# Designing a minibinder for a Bacteroidota sigma-70 factor

One arginine on the Bacteroidota RNA polymerase sigma-70 factor offers a binder both a positive charge to pair with and a long side chain to lie against. Around it are hydrophobic helix faces and more arginines.

Target sequence: MTDPTDEELLTALQRGEEWALDRLFRTHYTYLCQVVFRVLPDRNTAEDLVQEVFLAVWRKRDRLRVEQSVRAYLRRAAVNRTLNYIRDQKLIVDDETALPADLSSSEVDIVQQLEAAELAQEIEIAIAALPERCRLIFGLSRFEQLSNKAIAKELGLSIKTVENQMTRALKLLRDRLTPFFFWWFCLLTTALGLIVSQPTCTT

Starting binder, 81 residues: GSGRLLFILDFEEGSPFDFLIIFADEDGNLYILVKTKDGEFLFYRMIKGKKEPEEITKEEYIEKVKEITPKYVEFVKKLLQ

Backbone model:
Amino acid sequence: MTDPTDEELLTALQRGEEWALDRLFRTHYTYLCQVVFRVLPDRNTAEDLVQEVFLAVWRKRDRLRVEQSVRAYLRRAAVNRTLNYIRDQKLIVDDETALPADLSSSEVDIVQQLEAAELAQEIEIAIAALPERCRLIFGLSRFEQLSNKAIAKELGLSIKTVENQMTRALKLLRDRLTPFFFWWFCLLTTALGLIVSQPTCTT
Amino acid sequence: GSGRLLFILDFEEGSPFDFLIIFADEDGNLYILVKTKDGEFLFYRMIKGKKEPEEITKEEYIEKVKEITPKYVEFVKKLLQ
Repeated sequence: MTDPTDEELLTALQRGEEWALDRLFRTHYTYLCQVVFRVLPDRNTAEDLVQEVFLAVWRKRDRLRVEQSVRAYLRRAAVNRTLNYIRDQKLIVDDETALPADLSSSEVDIVQQLEAAELAQEIEIAIAALPERCRLIFGLSRFEQLSNKAIAKELGLSIKTVENQMTRALKLLRDRLTPFFFWWFCLLTTALGLIVSQPTCTT
Repeated sequence: GSGRLLFILDFEEGSPFDFLIIFADEDGNLYILVKTKDGEFLFYRMIKGKKEPEEITKEEYIEKVKEITPKYVEFVKKLLQ
């Protein structure tokens, strides 16, 4: 038995057939939670927002307009609800005193060659440790591919503020993650003929 | 595609690097694109459990992005212009 197509699911949904909603939920729930969590790293809130996406889909089922894939529609809906939640909670948190406290002290463990899972974990930790405004703007820019203009519009901020928050986010991430990319840097500078002042990486 | 875009980082002006992009598949492997300030593109794969990256071709990288994160294929292709 083949899985229903997007068209079949949408048609069934528009007819009020609950099995279509259940299939959409089972297929996309975890993906959408991950999408929301990367912008707003609070599992309970992410799950609530994603559940609200499916409730809204059901309520609007007779007038849904899907121009691309169902997954793209659901992703956009989840991001939009997340942005609305952020705006309603007045989440432009002033973190100017919130130093990058989670930029931890262990720079003394400078040169570590990490395997893939360890590097991925360190990246996720670094993003989660960004100040809330920085993390939000970084996530919308990099993971949702919104322009600075679009981000400014959605958050009610000036473009200059968005740019400044991106610059701050990138600096914090570089400071935290550069030691983990060090051996890549060593390898790449040798390949590019740059001066290498660090031990060479093994083959 | 059950992979994800893991990370994009832009480097500062003094760095020999412009940016990097990392995708992760569901098995925990990483696929890394690095652009240098000289305009070169370098492509790597990190297999779960191995510490050493393997250099891969542009075509292998794009195929993997298409397989695990098809949403980002056009984004990656534009960057490689």

That arginine is target R142, which meets the binder's first strand. Every structure and binding outcome here is computed rather than measured. A trial's mutations carry forward only if they improve on the best design so far.

## Trial 1: R to N at position 4, F to W at position 17

Problem: Binder R4 forms a salt bridge with target E124 near the like-charged R38, while binder loop residue F17 touches target F185 and L188. What do N and W do here?

Solution: Computed binding goes down. No reliable pose emerges, so neither the removed charge nor the larger ring can be singled out.

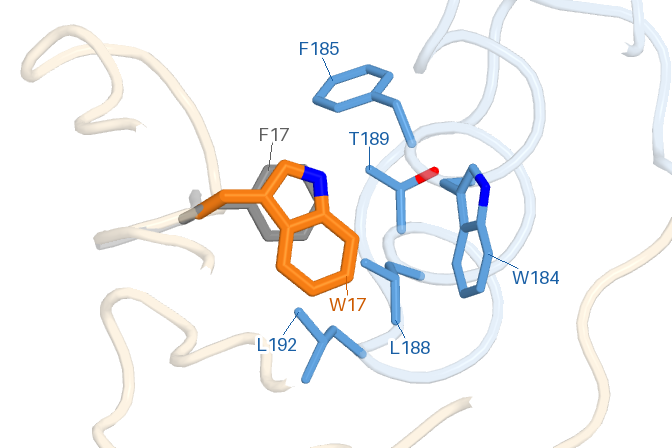
F to W at position 17, overlaid on the earlier pose, with the old side chain gray, the new orange, and target F185, L188 and neighbours blue. Here and below, any dashes link polar atoms that lie close in one sampled model; the text follows the consensus of the predictions, so the two can differ.

## Trial 2: I to Y at position 8

Problem: Binder I8, on the first strand, rests against target R142. How does tyrosine compare?

Solution: It brings a predicted gain and is kept. Y8 still lies against R142 and adds a backbone hydrogen bond to it. That may outweigh contacts lost elsewhere, including binder Y72's hydrogen bond to target R75.

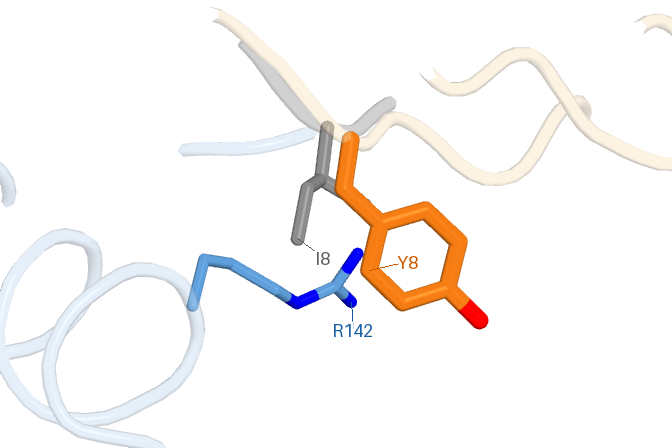
I to Y at position 8, beside target R142.

## Trial 3: L to V at position 6

Problem: On the binder's first strand, L6 nestles against target A120, I123 and E124. What follows from shortening it?

Solution: Computed binding goes down sharply, with no dependable placement of the binder. Valine may be too short to fill this patch.

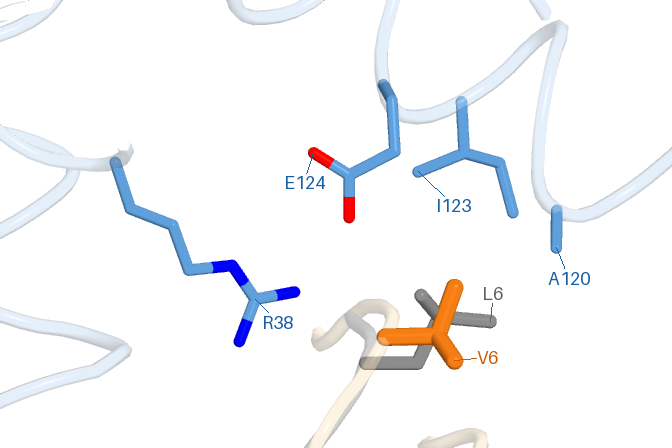
L to V at position 6, with target R38, A120, I123 and E124.

## Trial 4: G to L at position 28

Problem: Binder G28, on the third strand, only grazes target A116. What does adding a side chain do?

Solution: The result is a predicted loss. L28 reaches target A117, but binder M46 and G49 lose their contacts with target E115. The added bulk may nudge that neighbouring stretch away.

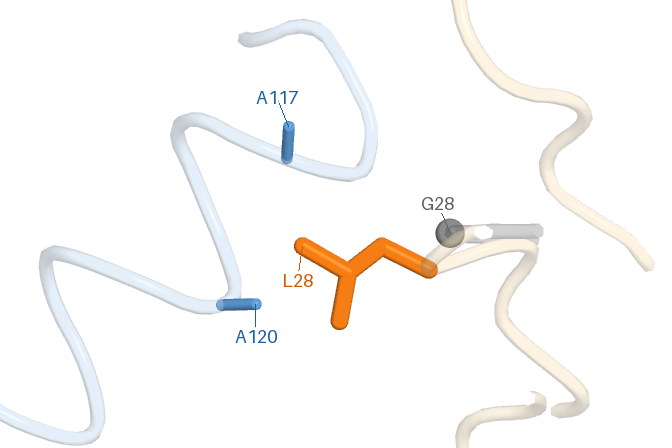
G to L at position 28, near target A117 and A120.

## Trial 5: L to Q at position 5

Problem: Binder L5, on the first strand, touches target F143 and makes a backbone hydrogen bond to target R38. How does a polar side chain fare?

Solution: A large predicted loss follows, and the pose is uncertain. Glutamine's amide probably suits the nonpolar F143 ring less well than leucine does.

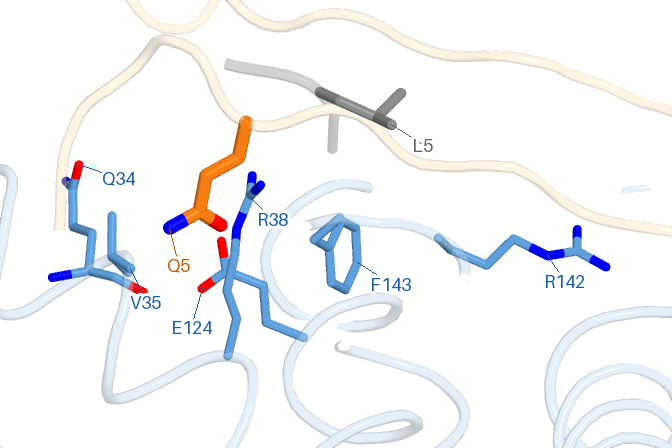
L to Q at position 5, overlaid on the earlier pose, with target R38 and F143.

## Trial 6: F to Q at position 11, K to L at position 51

Problem: Binder strand residue F11 meets target F185, and binder loop residue K51 meets target Q113 and E115. What if the first turns polar and the second nonpolar?

Solution: Computed binding goes down steeply, leaving no trustworthy pose. Each new side chain may mismatch its surroundings, but their effects cannot be separated.

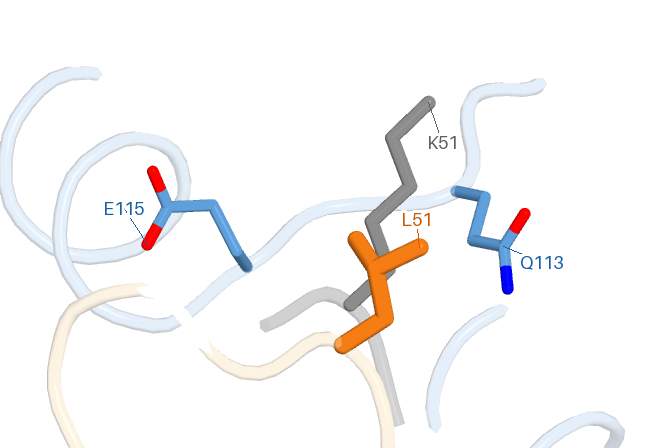
K to L at position 51, with target Q113 and E115.

## Trial 7: F to V at position 17, T to D at position 69

Problem: In the binder's loops, F17 touches target F185, while T69 has no consistent partner. What do a smaller hydrophobe and an acid do?

Solution: They give a large predicted gain, and both carry forward. V17 touches target F185 and L188. D69 lies against target Y31 and forms salt bridges with target R71 and R75, and binder Y72 regains its hydrogen bond to R75. Charge pairing is a plausible reason, though neither mutation is tested alone.

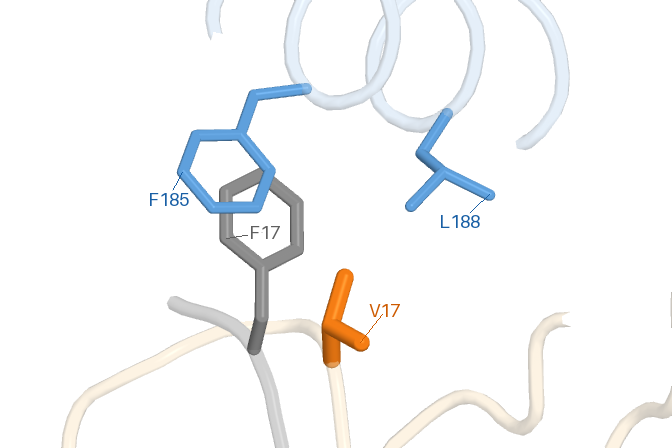
F to V at position 17, with target F185 and L188.

## Trial 8: R to W at position 4, V to E at position 17

Problem: Binder R4 pairs with target E124, and binder V17 touches target F185 and L188. How do tryptophan and glutamate compare?

Solution: Computed binding goes down. W4 meets target Q34 but gives up the salt bridge. E17 finds no lasting partner, and binder V34 and L42 lose target L188. A charge probably fits this hydrophobic helix poorly, although either mutation could contribute.

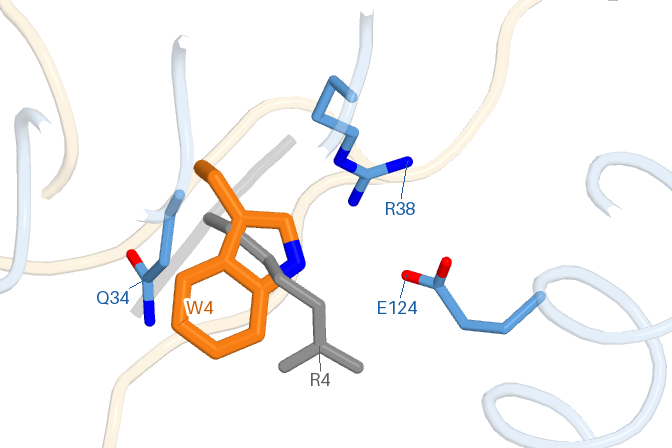
R to W at position 4, with target Q34, R38 and E124.

## Trial 9: Y to W at position 8, L to Y at position 30

Problem: Binder Y8 contacts target R142, and L30, on the binder's third strand, contacts target A116 and L119. What happens when both grow?

Solution: The predicted loss is large, and no convincing complex forms. Crowding is possible, but there are no reliable contacts to confirm it.

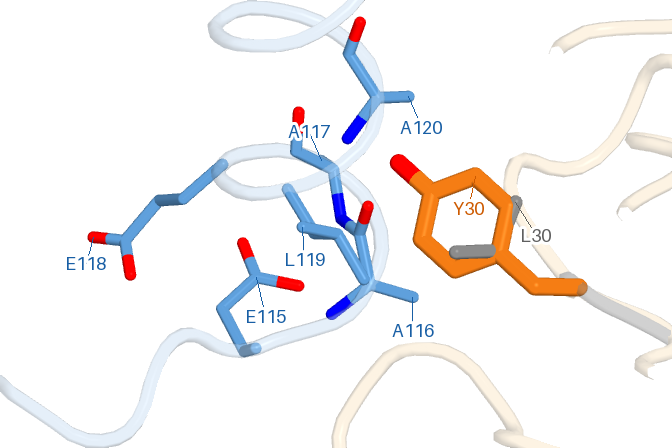
L to Y at position 30, overlaid on the earlier pose, with target A116 and L119.

## Trial 10: D to E at position 10, K to I at position 48

Problem: Binder strand residue D10 has a salt bridge to target R142 and a backbone hydrogen bond to target R174. Binder loop residue K48 brushes target E115 and A116. What changes with E and I?

Solution: Computed binding goes down a long way. The binder sits differently, with E10 holding no stable contact and I48 still only brushing the same residues. The salt bridge may need aspartate's shorter reach, though I48 could also matter.

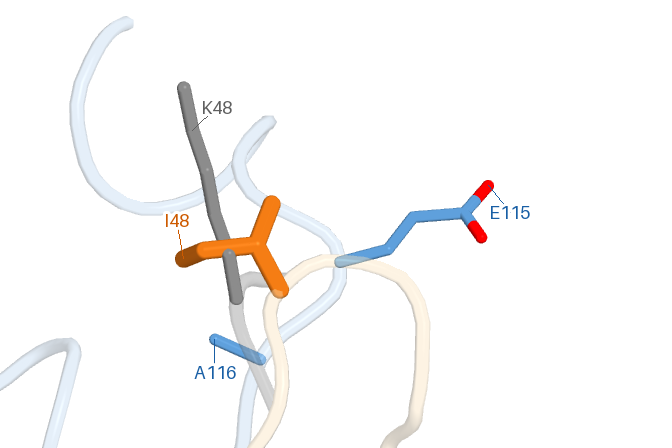
K to I at position 48, with the old binder overlaid on the new pose, near target E115 and A116.

## Trial 11: P to S at position 53, Y to W at position 72

Problem: Binder loop residue P53 lies against target W183, W184 and L187. Y72, on the binder's second helix, touches target Q145 and hydrogen-bonds to target R75 and the F143 backbone. How do S and W fare?

Solution: Together they cause a large predicted loss. S53 only skims target Q113 and W184, while W72 keeps Q145 but neither hydrogen bond. Losing proline's ring, tyrosine's hydroxyl or both could explain it.

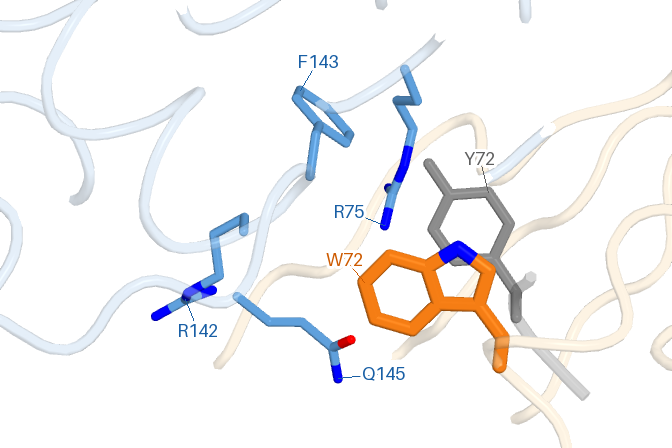
Y to W at position 72, with target R75, F143 and Q145.

## Trial 12: E to S at position 12, F to I at position 75

Problem: Binder loop residue E12 leans on target R174, and binder helix residue F75 on target Q145. What if both shrink?

Solution: Computed binding goes down markedly. S12 hardly reaches R174, and although I75 keeps Q145, binder Y72 loses it. Removing an acid beside an arginine may contribute, as may the looser fit around Q145.

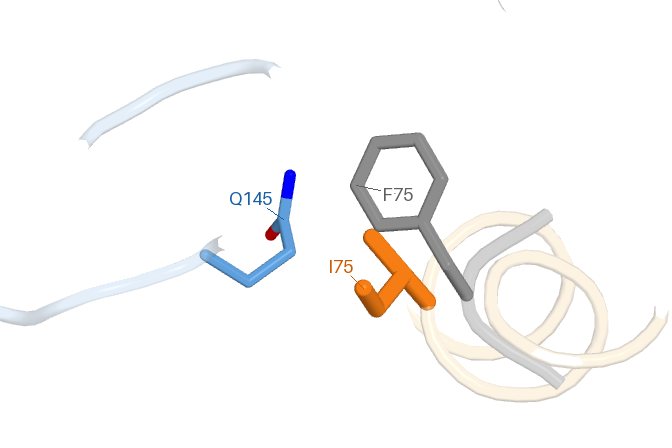
F to I at position 75, beside target Q145.

## Trial 13: L to M at position 6, L to F at position 9

Problem: On the binder's first strand, L6 contacts target R38, A120, I123 and E124, and L9 contacts target L173 and R174. How do other hydrophobes compare?

Solution: The outcome is a large predicted loss. M6 loses I123 and the backbone hydrogen bond to R38. F9 adds target L170, but binder D10 loses its backbone hydrogen bond to R174. The new shapes may unseat the strand.

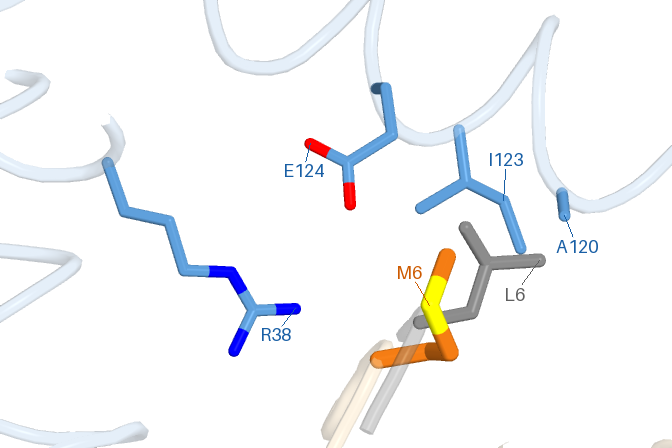
L to M at position 6, with target R38, A120, I123 and E124.

## Trial 14: R to E at position 4, D to N at position 10

Problem: Binder R4 pairs with target E124 but sits near the positive target R38, and binder D10 pairs with target R142. What follows from reversing one charge and removing the other?

Solution: Computed binding goes down heavily, and the pose is unresolved. Giving up both salt bridges probably costs more than any relief near R38 returns.

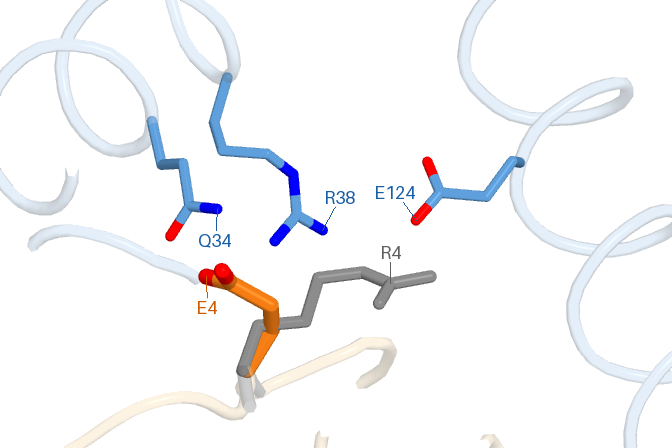
R to E at position 4, overlaid on the earlier pose, with target Q34, R38 and E124.

## Trial 15: L to M at position 42

Problem: Binder L42, on the fourth strand, touches target L188. What does methionine do here?

Solution: Computed binding is essentially unchanged, so leucine stays. M42 makes the same contact, suggesting that either hydrophobe serves.

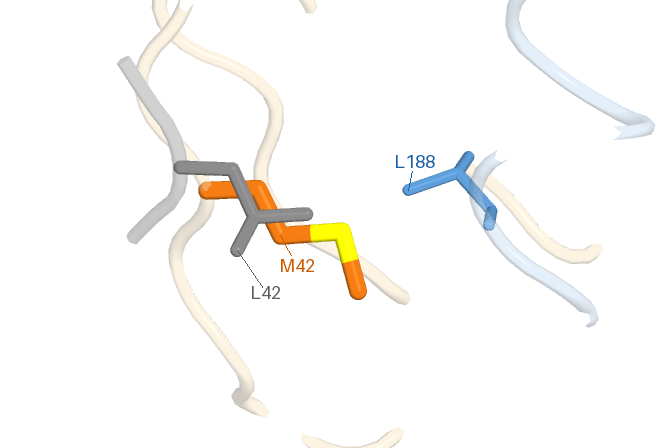
L to M at position 42, beside target L188.

## Trial 16: F to L at position 7, Y to I at position 8

Problem: On the binder's first strand, F7 sits among target I123, I127, L177 and F181, while Y8 lies along target R142. What if both lose their rings?

Solution: Computed binding goes up, and both mutations are kept. L7 retains I123 and F181, and I8, the starting residue again, touches R142 without the backbone hydrogen bond. These sparser contacts do not explain the gain. Trial 2 favored Y8, which points toward L7, but that was in a different background.

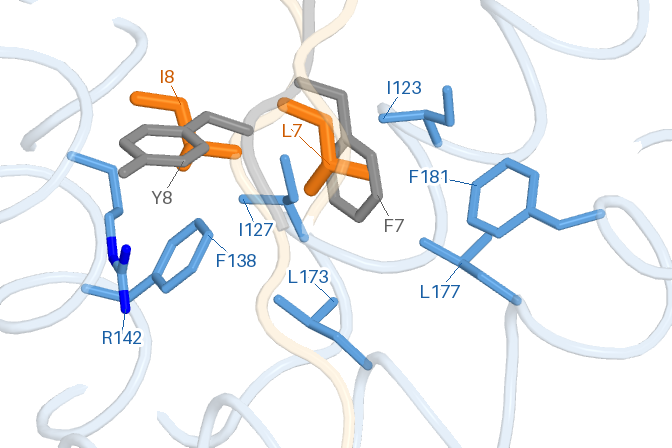
F to L at position 7 and Y to I at position 8, with target I123, I127, R142, L177 and F181.

## Trial 17: K to E at position 71

Problem: Binder K71, on the second helix, touches target E144 and the like-charged target R75. What does reversing its charge do?

Solution: It yields a predicted gain and is kept. E71 rests against target A72 and R75, while binder E12 loses a salt bridge to target R174. E71 forms no salt bridge itself, so relief of repulsion is the likely reason.

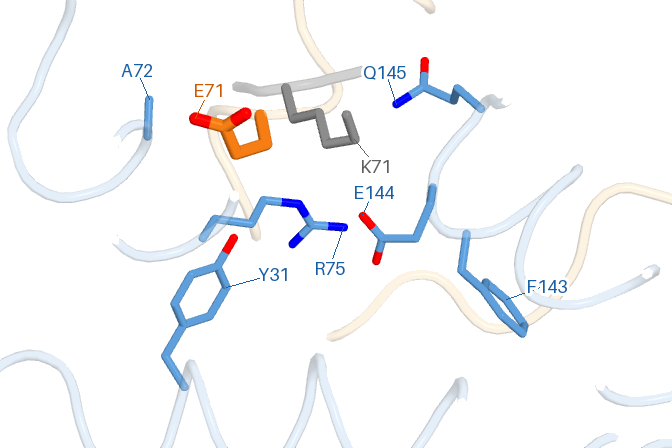
K to E at position 71, with target A72, R75 and E144.

## The overall best design

The design from trial 17 is the best, with a large predicted gain over the start and a confidently modelled interface. It carries F to L at position 7, F to V at position 17, T to D at position 69 and K to E at position 71.

Its sequence: GSGRLLLILDFEEGSPVDFLIIFADEDGNLYILVKTKDGEFLFYRMIKGKKEPEEITKEEYIEKVKEIDPEYVEFVKKLLQ

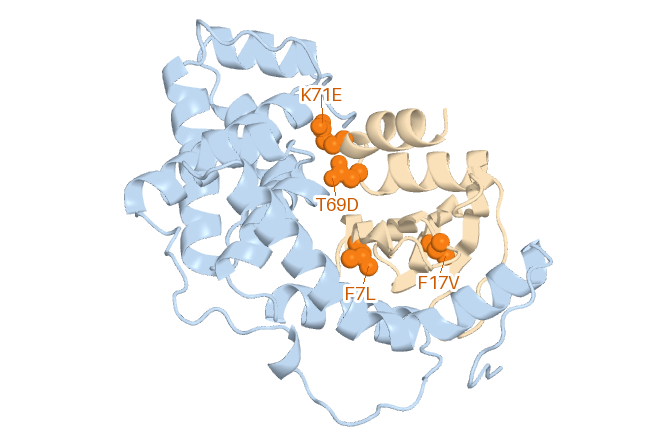
The whole final complex, with the target pale blue, the binder pale orange and side chains that differ from the start as orange spheres.

## What this target wants from a binder

The predictions favor a first strand with closely fitted hydrophobes: binder L5 against target F143, L6 against target A120 and I123, and L7 against target I123 and F181. Charges flank them, with binder R4 pairing with target E124 and binder D10 with target R142.

Near target R71 and R75, they favor acids at binder positions 69 and 71, beside a hydrogen-bonding Y72. Along the target helix from F181 to L188, they favor nonpolar binder residues such as F11, V17, P53 and either L or M at position 42.

They disfavor a polar residue at binder position 5, a shorter one at 6, bulk at 28 and a positive charge at 71. With less certainty, because the mutations come in pairs, they also argue against a charge at 17, larger rings at 8, 9, 30 and 72, and replacing R4 or D10.